# Antibody substitutions against a DUF3906 protein

The target is a DUF3906 domain-containing protein from Bacillota.

Target sequence: MQWQEVRSIYPDQYVLLEILDSHTEDNIQFVDEVALVRAIQDPDEATKELLKCKNNNIVYHTGQEKISIELRKKPLYRSR

Starting antibody Fv, numbered sequentially along each chain: VH: QVQLQQSGAELVRPGTSVKVSCKASGYTFTRYSIEWIKQRPGQGLEWIGVIDPADDSTNYNEKFRVKATLTADKSSSTAYMQLSSLTSDDSAVYFCARRDYAYWGQGTLVTVSA VL: DIVMTQAAPSVPVTPGESVSISCRSSKSLEDLFGLIWLFWFLQRPGQSPQVLIYRATNRHSGVPDRFSGSGSGTAFTLRISRVEAEDVGVYYCMQSLTLPRTFGSGTRLEIK

A model of the two together, with the target as the first chain:
Amino acid sequence: MQWQEVRSIYPDQYVLLEILDSHTEDNIQFVDEVALVRAIQDPDEATKELLKCKNNNIVYHTGQEKISIELRKKPLYRSR
Amino acid sequence: QVQLQQSGAELVRPGTSVKVSCKASGYTFTRYSIEWIKQRPGQGLEWIGVIDPADDSTNYNEKFRVKATLTADKSSSTAYMQLSSLTSDDSAVYFCARRDYAYWGQGTLVTVSA
Amino acid sequence: DIVMTQAAPSVPVTPGESVSISCRSSKSLEDLFGLIWLFWFLQRPGQSPQVLIYRATNRHSGVPDRFSGSGSGTAFTLRISRVEAEDVGVYYCMQSLTLPRTFGSGTRLEIK
């Protein structure tokens, strides 16, 4: 599903997502399609979930218009 | 027209228990946690705890961990708070609120009188 | 627990004037995502609290634009311009960054 669709269903909330499609420009990953895993109502819980994320999972707030992730040099770059 | 409708005022004896209800309507009940807040007459607000109706998970303010028990009934879209071993310190207005705080119940006055 | 401090228990105001209500937190209310988890509520006599400002600066739907929130870190301000008689009540700040949620002690707005 598209990010804007997630934002309309769960306004002003943290969500746990799986990235399904993305593209990279100038060391920034722009997320094009996602699967909604679940909504997260509490910022402490969102932080805990982010720290557990592996593979293509991310936590993001639906108040943000776009999902953009700055890609870092080693060692902070995540493996798939 | 989101609404949280609370049960009516309670006049109870010390040492007894009381159960306050908070019936939700106008939204999908399992999408938002319900929080409970205490206010003594002429006093400020104290947070009691939260329940997530989706999985019945709870978190309590340590001050209320033994005093309050939070439950939810998905079939009636109703959250409950039970207060046990009542004393005069428990006399207050109790509010339920949706986790986003955009909607509050009208309050339930609990009076504990010997 | 995060302590929320509203140093002024009351603030007198003449209708039509502006007023500011201050709130401080014992630690930063900013999360890892840069969002600030501070709320402002108004409780009018005999009523439930109603949200005015969420996440420090955002007016809730239906709240007049004469209410504005500002601040960051540990210091926050609610500004009310052109105060009206219907603005009378107790104003509370609250943090929702961590559990337990904690409220300031309230600031009563009084028309003089």

All structures and binding changes described here are computed predictions, not laboratory measurements.

## 1. Heavy Val50 to Leu

Heavy Val50, in CDR-H2, makes no steady contact with the target. What does lengthening it to Leu do?

Predicted affinity is essentially unchanged. Leu finds no lasting contact either, which probably explains the tie. Heavy Arg99 trades its hydrogen bond to the backbone of target Gln41 for bonds to the Gln41 and Gln13 side chains. The starting design remains the template on which mutants are built.

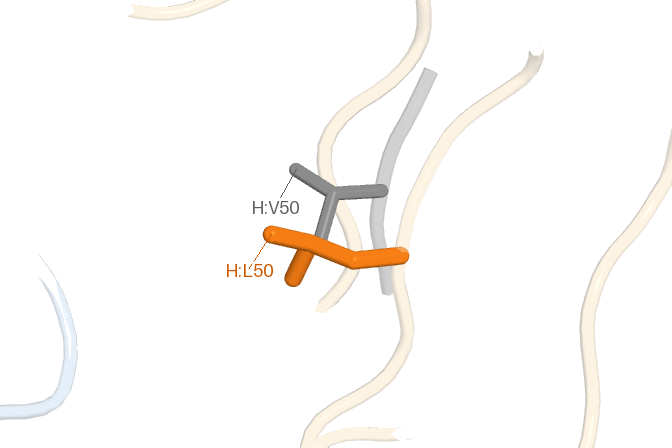
Heavy Val50 to Leu, with the old side chain gray and the new one orange; target residues, blue in the close-ups, are too distant to appear here. Dashes in these pictures mark polar contacts in a single prediction; some don't hold up in repeat predictions, and the text doesn't count them.

## 2. Light Phe33 to Leu and light Arg55 to Val

In CDR-L1, light Phe33 lies against target Tyr14, Ala46, Leu50 and Val59. Light Arg55, in CDR-L2, forms a salt bridge with target Asp12. How do smaller aliphatic side chains fare?

The modelled interface deteriorates, and the mutant cannot be placed reliably on the target. Leu offers the hydrophobic patch less surface and Val cannot form a salt bridge, so either substitution could be responsible. The template stays.

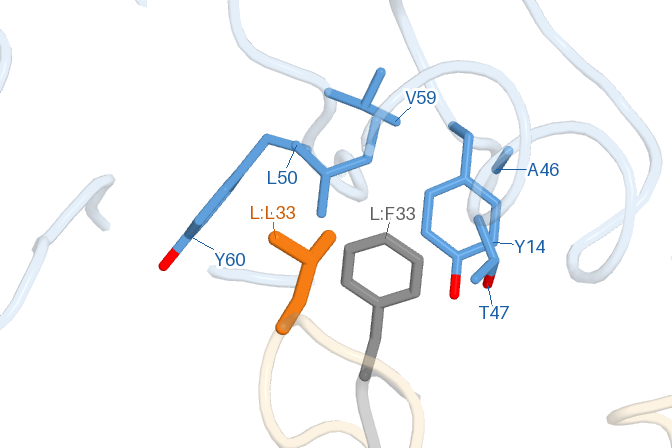
Light Phe33 to Leu, with target Tyr14, Ala46, Leu50 and Val59.

## 3. Heavy Ala54 to Tyr and light Asp31 to Ser

Heavy Ala54, in CDR-H2, has no stable target contact, while light Asp31, in CDR-L1, hydrogen-bonds to target Tyr14. What follows from enlarging one and neutralizing the other?

This mutant is superior by the score and becomes the template. Tyr54 has no steady partner, and Ser31 only brushes target Tyr14, Pro43 and Thr47, so their own contacts do not explain the gain.

The antibody shifts, however. Light Leu32 gains a backbone hydrogen bond to target Tyr14, heavy Arg31 meets Ile9, and heavy Arg99 meets Gln13. Backbone-mediated bonds to target Gln41 are lost, as is light Phe33's contact with Ala46. The new seating may be the benefit, but neither substitution can be credited alone.

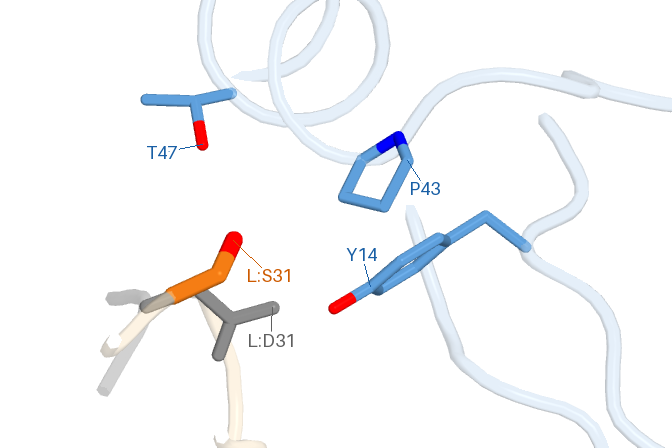
Light Asp31 to Ser, with target Tyr14, Pro43 and Thr47.

## 4. Light Leu99 to Gly

Light Leu99, in CDR-L3, only grazes target Asp42. What happens when its side chain is removed?

Predicted affinity increases, and Gly99 is carried forward. Its backbone hydrogen-bonds to target Asp42, probably because a smaller, more flexible residue lets the loop approach the carboxylate. Heavy Asp52 also gains packing and a hydrogen bond with target Tyr10, while heavy Arg31 moves from Ile9 to Pro11.

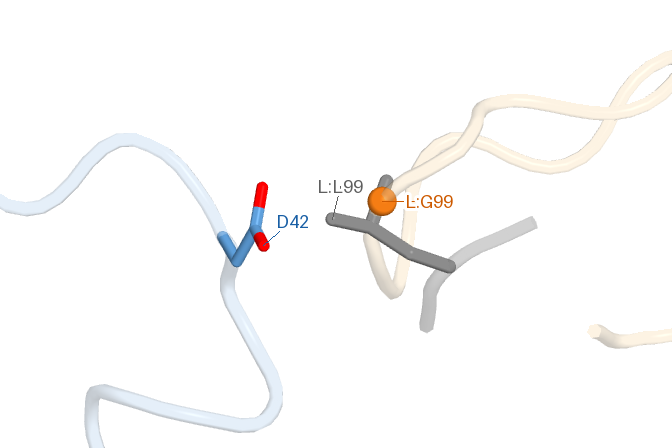
Light Leu99 to Gly, with target Asp42.

## 5. Light Leu97 to Glu and light Gly99 to Asp

Light Leu97 rests against target Pro43 and Asp44 and shares a backbone-to-backbone hydrogen bond with Asp44. Light Gly99 bonds to Asp42. How does CDR-L3 respond to acidic residues?

The modelled interface deteriorates sharply, leaving no dependable binding arrangement. Repulsion from target Asp42 and Asp44 is a likely cause, although lost leucine packing or glycine flexibility could contribute. Neither substitution is kept.

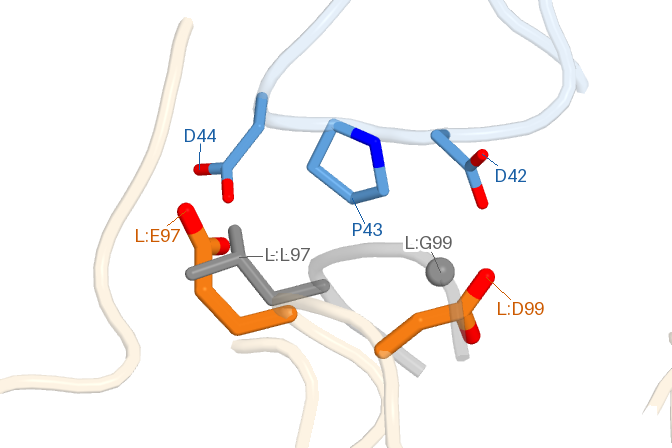
Light Leu97 to Glu and light Gly99 to Asp, with target Asp42, Pro43 and Asp44.

## 6. Heavy Val50 to Leu

In the current template, heavy Val50 lies at the edge of contact with target Gln41. What does Leu do in this setting?

The modelled interface improves, and Leu50 joins the template. It packs against target Gln41, apparently closing a gap that Val leaves open. The same substitution was neutral in mutant 1, suggesting that extra length helps only once the target is within reach.

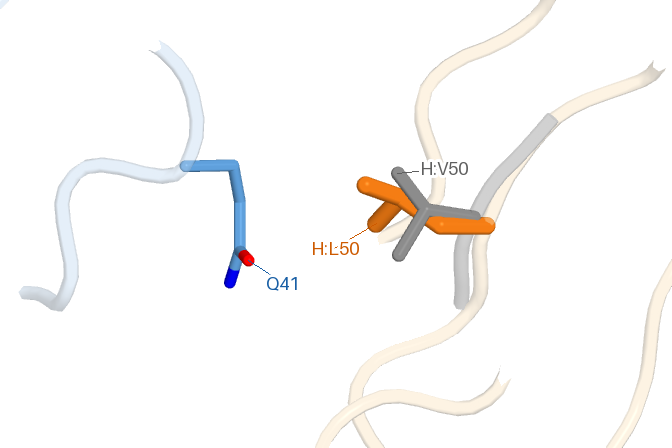
Heavy Val50 to Leu, with target Gln41.

## 7. Light Leu32 to Tyr and light Trp37 to Ile

Light Leu32 contacts target Tyr14, Ala46, Leu50 and Val59, and its backbone bonds to Tyr14. Light Trp37, also in CDR-L1, touches Tyr14 and Pro43. What comes of adding a ring at one position and removing the rings at the other?

Predicted affinity decreases greatly, and the mutant's position on the target is uncertain. Tyr may crowd the space that Leu fills, while Ile may be too small to span target Tyr14 and Pro43. Their effects cannot be separated, and both are dropped.

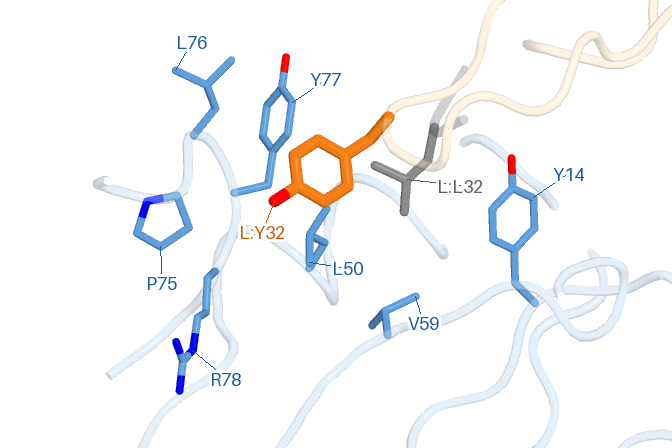
Light Leu32 to Tyr, with target Tyr14, Leu50 and Val59.

## 8. Heavy Asp52 to Asn and light Ser96 to Gly

Heavy Asp52, in CDR-H2, hydrogen-bonds to target Tyr10 and Gln41 and lies against Tyr10. Light Ser96, in CDR-L3, skims target Pro43. How much do these small changes matter?

The mutant is far inferior by the score, so the template stands. Asn52 loses the hydrogen bonds and keeps only a faint contact with target Gln41, while Gly96 skims Pro43 as before. Heavy Arg31 gains packing with target Ser8 and light Arg55 regains its salt bridge to Asp12, without making up the loss. The missing carboxylate, a stronger hydrogen-bond acceptor than an amide, is the likelier cause, though Gly could also loosen CDR-L3.

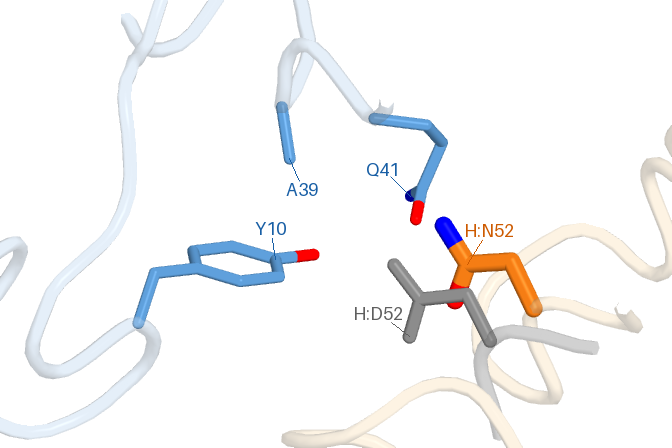
Heavy Asp52 to Asn, with target Tyr10, Ala39 and Gln41.

## 9. Heavy Arg31 to Leu and light Phe33 to Trp

Heavy Arg31, in CDR-H1, bonds to the backbone of target Ser8 and touches Pro11. Light Phe33 now sits among target Tyr14, Tyr60, His61 and Gln64. What is the effect of a nonpolar residue at the first site and a larger ring at the second?

Predicted affinity decreases steeply, and the template is retained. Leu31 contacts target Ile9 and Pro11 but has no side-chain donor for Ser8. Trp33 keeps Tyr14 and Tyr60 but loses His61 and Gln64, suggesting a poorer fit. Either loss could matter.

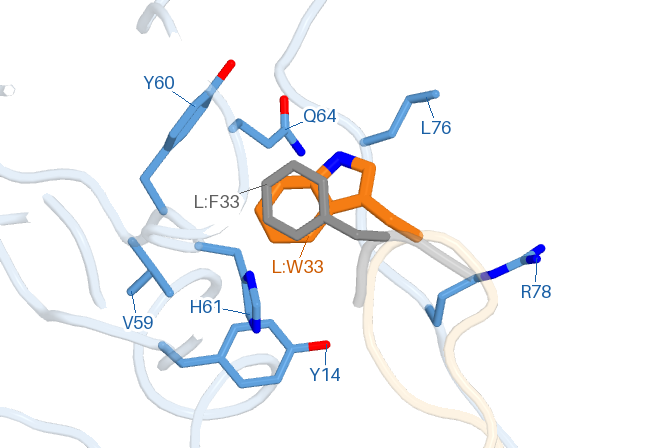
Light Phe33 to Trp, with target Tyr14, Tyr60, His61 and Gln64.

## 10. Heavy Arg99 to Thr

Heavy Arg99, in CDR-H3, hydrogen-bonds to the backbone of target Pro11 and Asp12, and both bonds to and lies along Gln13. How does a short polar residue compare?

The modelled interface deteriorates severely. Thr holds no steady target contact, and a new bond from heavy Arg31's backbone to target Gln13 does not compensate. This lone substitution shows that Arg99 matters, probably because it combines reach with a guanidinium group suited to backbone carbonyls. Arg stays.

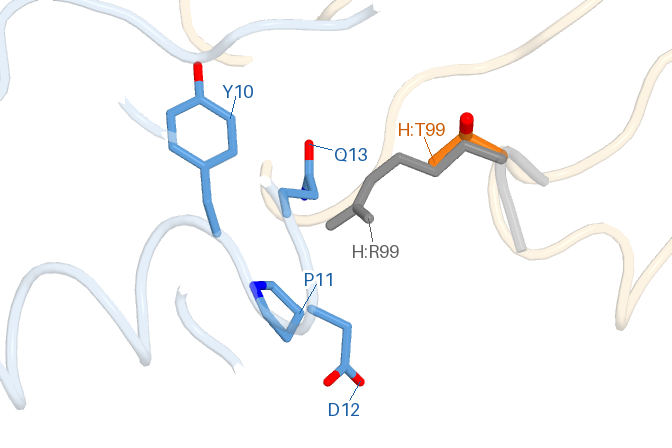
Heavy Arg99 to Thr, with target Pro11, Asp12 and Gln13.

## 11. Light Phe33 to Tyr and light Leu35 to Met

Light Phe33 contacts target Tyr14, Tyr60, His61 and Gln64, and nearby light Leu35 touches His61. What do an added hydroxyl and a more flexible chain bring?

By the score, this mutant is inferior, and it is set aside. Tyr33 gains a hydrogen bond to the backbone of target Val59 and keeps Tyr14 and Tyr60 but, like Trp, loses His61 and Gln64. Met35 still touches His61. The new bond may draw the ring out of a better position, although Met could share the blame.

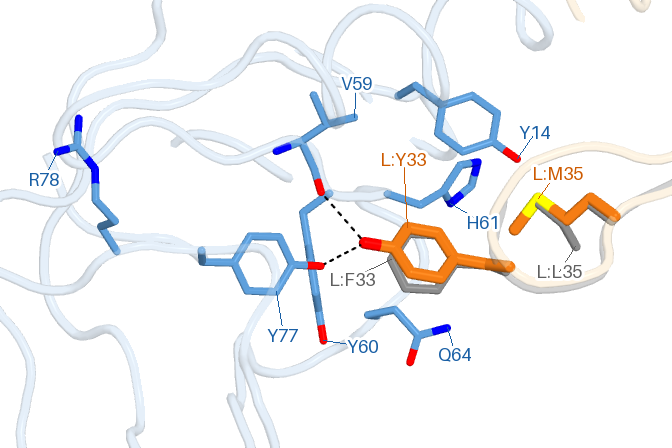
Light Phe33 to Tyr and light Leu35 to Met, with target Tyr14, Val59, Tyr60, His61 and Gln64.

## 12. Heavy Asp52 to Val and heavy Arg99 to Asn

Heavy Asp52 bonds to target Tyr10 and Gln41, and heavy Arg99 to Pro11, Asp12 and Gln13. What happens when both become uncharged?

There is a large decrease in predicted affinity, and the template is unchanged. Val52 merely lies against target Gln41, and Asn99 hardly reaches Gln13 and Gln41. Light Arg55 again pairs with target Asp12 without rescuing the mutant. The lost hydrogen bonds are the likely cause, consistent with mutants 8 and 10.

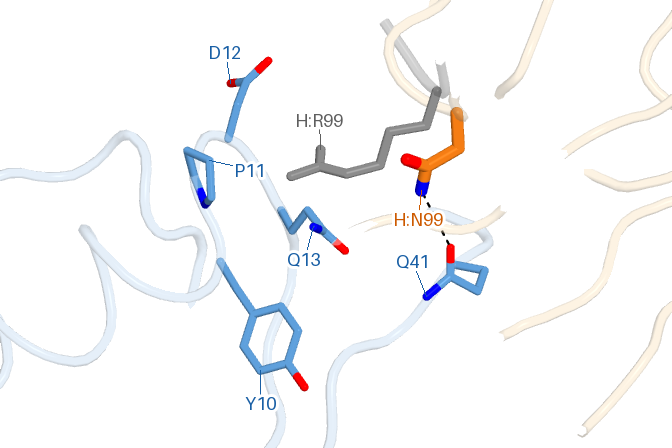
Heavy Arg99 to Asn, with target Pro11, Asp12, Gln13 and Gln41.

## 13. Heavy Arg31 to Lys and light Leu35 to Phe

Heavy Arg31 bonds to the backbone of target Ser8 and touches Pro11, while light Leu35 contacts His61. How do a different basic residue and an aromatic ring perform?

Predicted affinity increases, making this the new template. Lys31 and Phe35 keep their predecessors' contacts, and light Ser31 loses its packing with target Pro43, so the contacts offer no clear explanation. Lys preserves the donor that Leu lacked, and Phe may fit against target His61 better, but neither is tested alone.

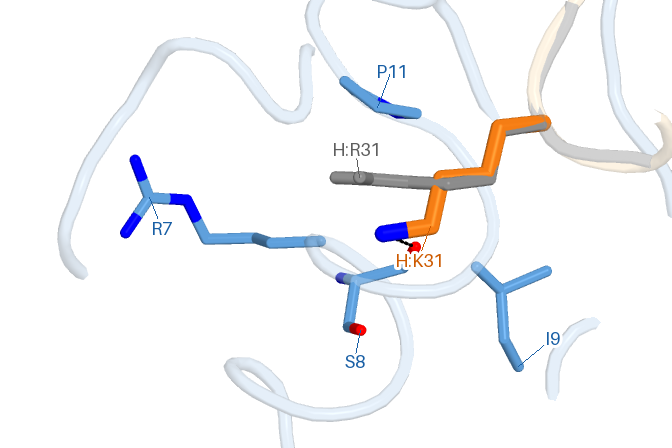
Heavy Arg31 to Lys, with target Ser8, Ile9 and Pro11.

## 14. Light Thr57 to Ser

Light Thr57, in CDR-L2, has no persistent target contact. What does removing its methyl group do?

The modelled interface holds about level. Ser makes no steady contact either, so the methyl group probably matters little here. The template keeps Thr.

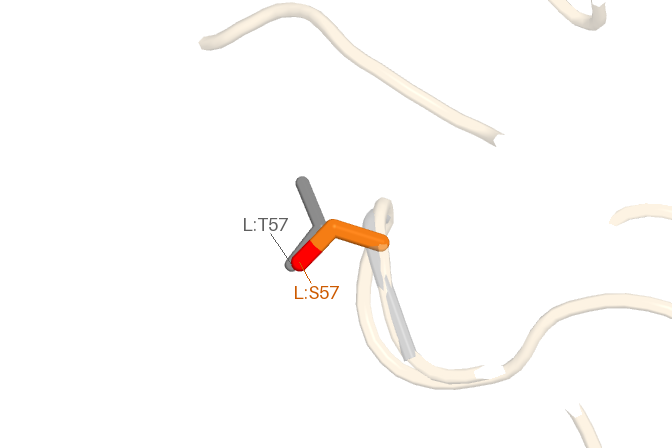
Light Thr57 to Ser, with no target residue near enough to draw.

## 15. Heavy Leu50 to Asp

Heavy Leu50 sits against target Gln41. How does an acidic side chain fare beside this polar partner?

Predicted affinity decreases, and Leu is retained. Asp50 makes only slight contact with target Gln41, and heavy Asp52 loses its hydrogen bond to that residue, although light Arg55 bridges to Asp12. Like Val, Asp is probably too short to pack well here, and its charge may also disturb Asp52.

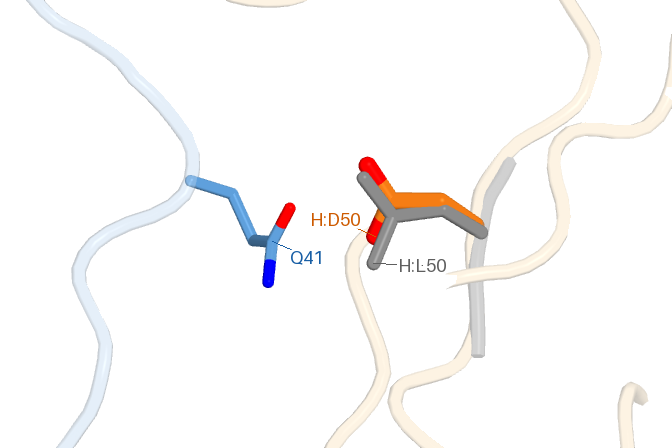
Heavy Leu50 to Asp, with target Gln41.

## What this target wants from a binder

The best design is mutant 13, which is far superior to the start by the score and has a confidently predicted interface. It carries heavy Arg31 to Lys, Val50 to Leu and Ala54 to Tyr, with light Asp31 to Ser, Leu35 to Phe and Leu99 to Gly.

Final sequence: VH: QVQLQQSGAELVRPGTSVKVSCKASGYTFTKYSIEWIKQRPGQGLEWIGLIDPYDDSTNYNEKFRVKATLTADKSSSTAYMQLSSLTSDDSAVYFCARRDYAYWGQGTLVTVSA VL: DIVMTQAAPSVPVTPGESVSISCRSSKSLESLFGFIWLFWFLQRPGQSPQVLIYRATNRHSGVPDRFSGSGSGTAFTLRISRVEAEDVGVYYCMQSLTGPRTFGSGTRLEIK

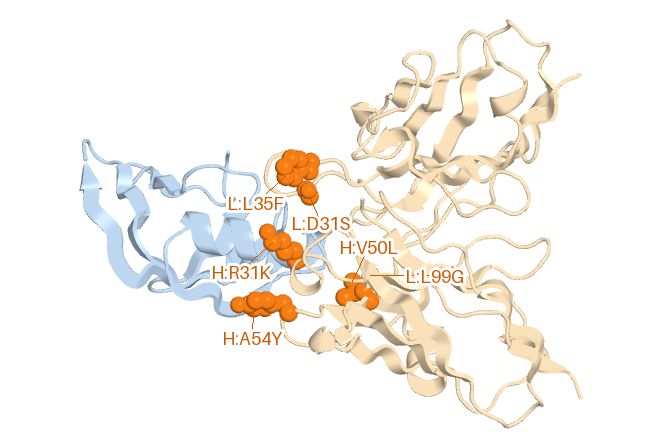
The final complex, with the target pale blue, the antibody pale orange and side chains that differ from the start as orange spheres.

On the heavy chain, the predictions favor hydrogen bonds to the target's Ser8–Gln13 stretch and Gln41. The clearest requirement is Arg99, long enough to reach the target backbone. Asp52 suits target Tyr10 and Gln41, and Lys31 supplies a donor for Ser8. Leu50 packs beside Gln41, and in the final model Tyr54 rests against target Ile9 and Tyr10.

In CDR-L1, the predictions favor hydrophobic side chains of well-matched size: light Leu32, Phe33 and Trp37 around target Tyr14, and Phe35 against His61. This evidence comes from paired substitutions, so individual preferences are less certain.

At the target's Asp42–Asp44 stretch, they favor backbone hydrogen bonds from light Leu97 and Gly99, with Leu97 also covering Pro43. Light Arg101 and Lys27 form salt bridges to target Asp42 and Asp44, respectively.

The predictions argue against acidic residues facing that stretch or at heavy 50, against shortening heavy Arg99, and, more tentatively, against replacing heavy Asp52 or light Phe33. A salt bridge from light Arg55 to target Asp12 appears in several inferior mutants, so it seems a poor trade for the heavy chain's hydrogen bonds.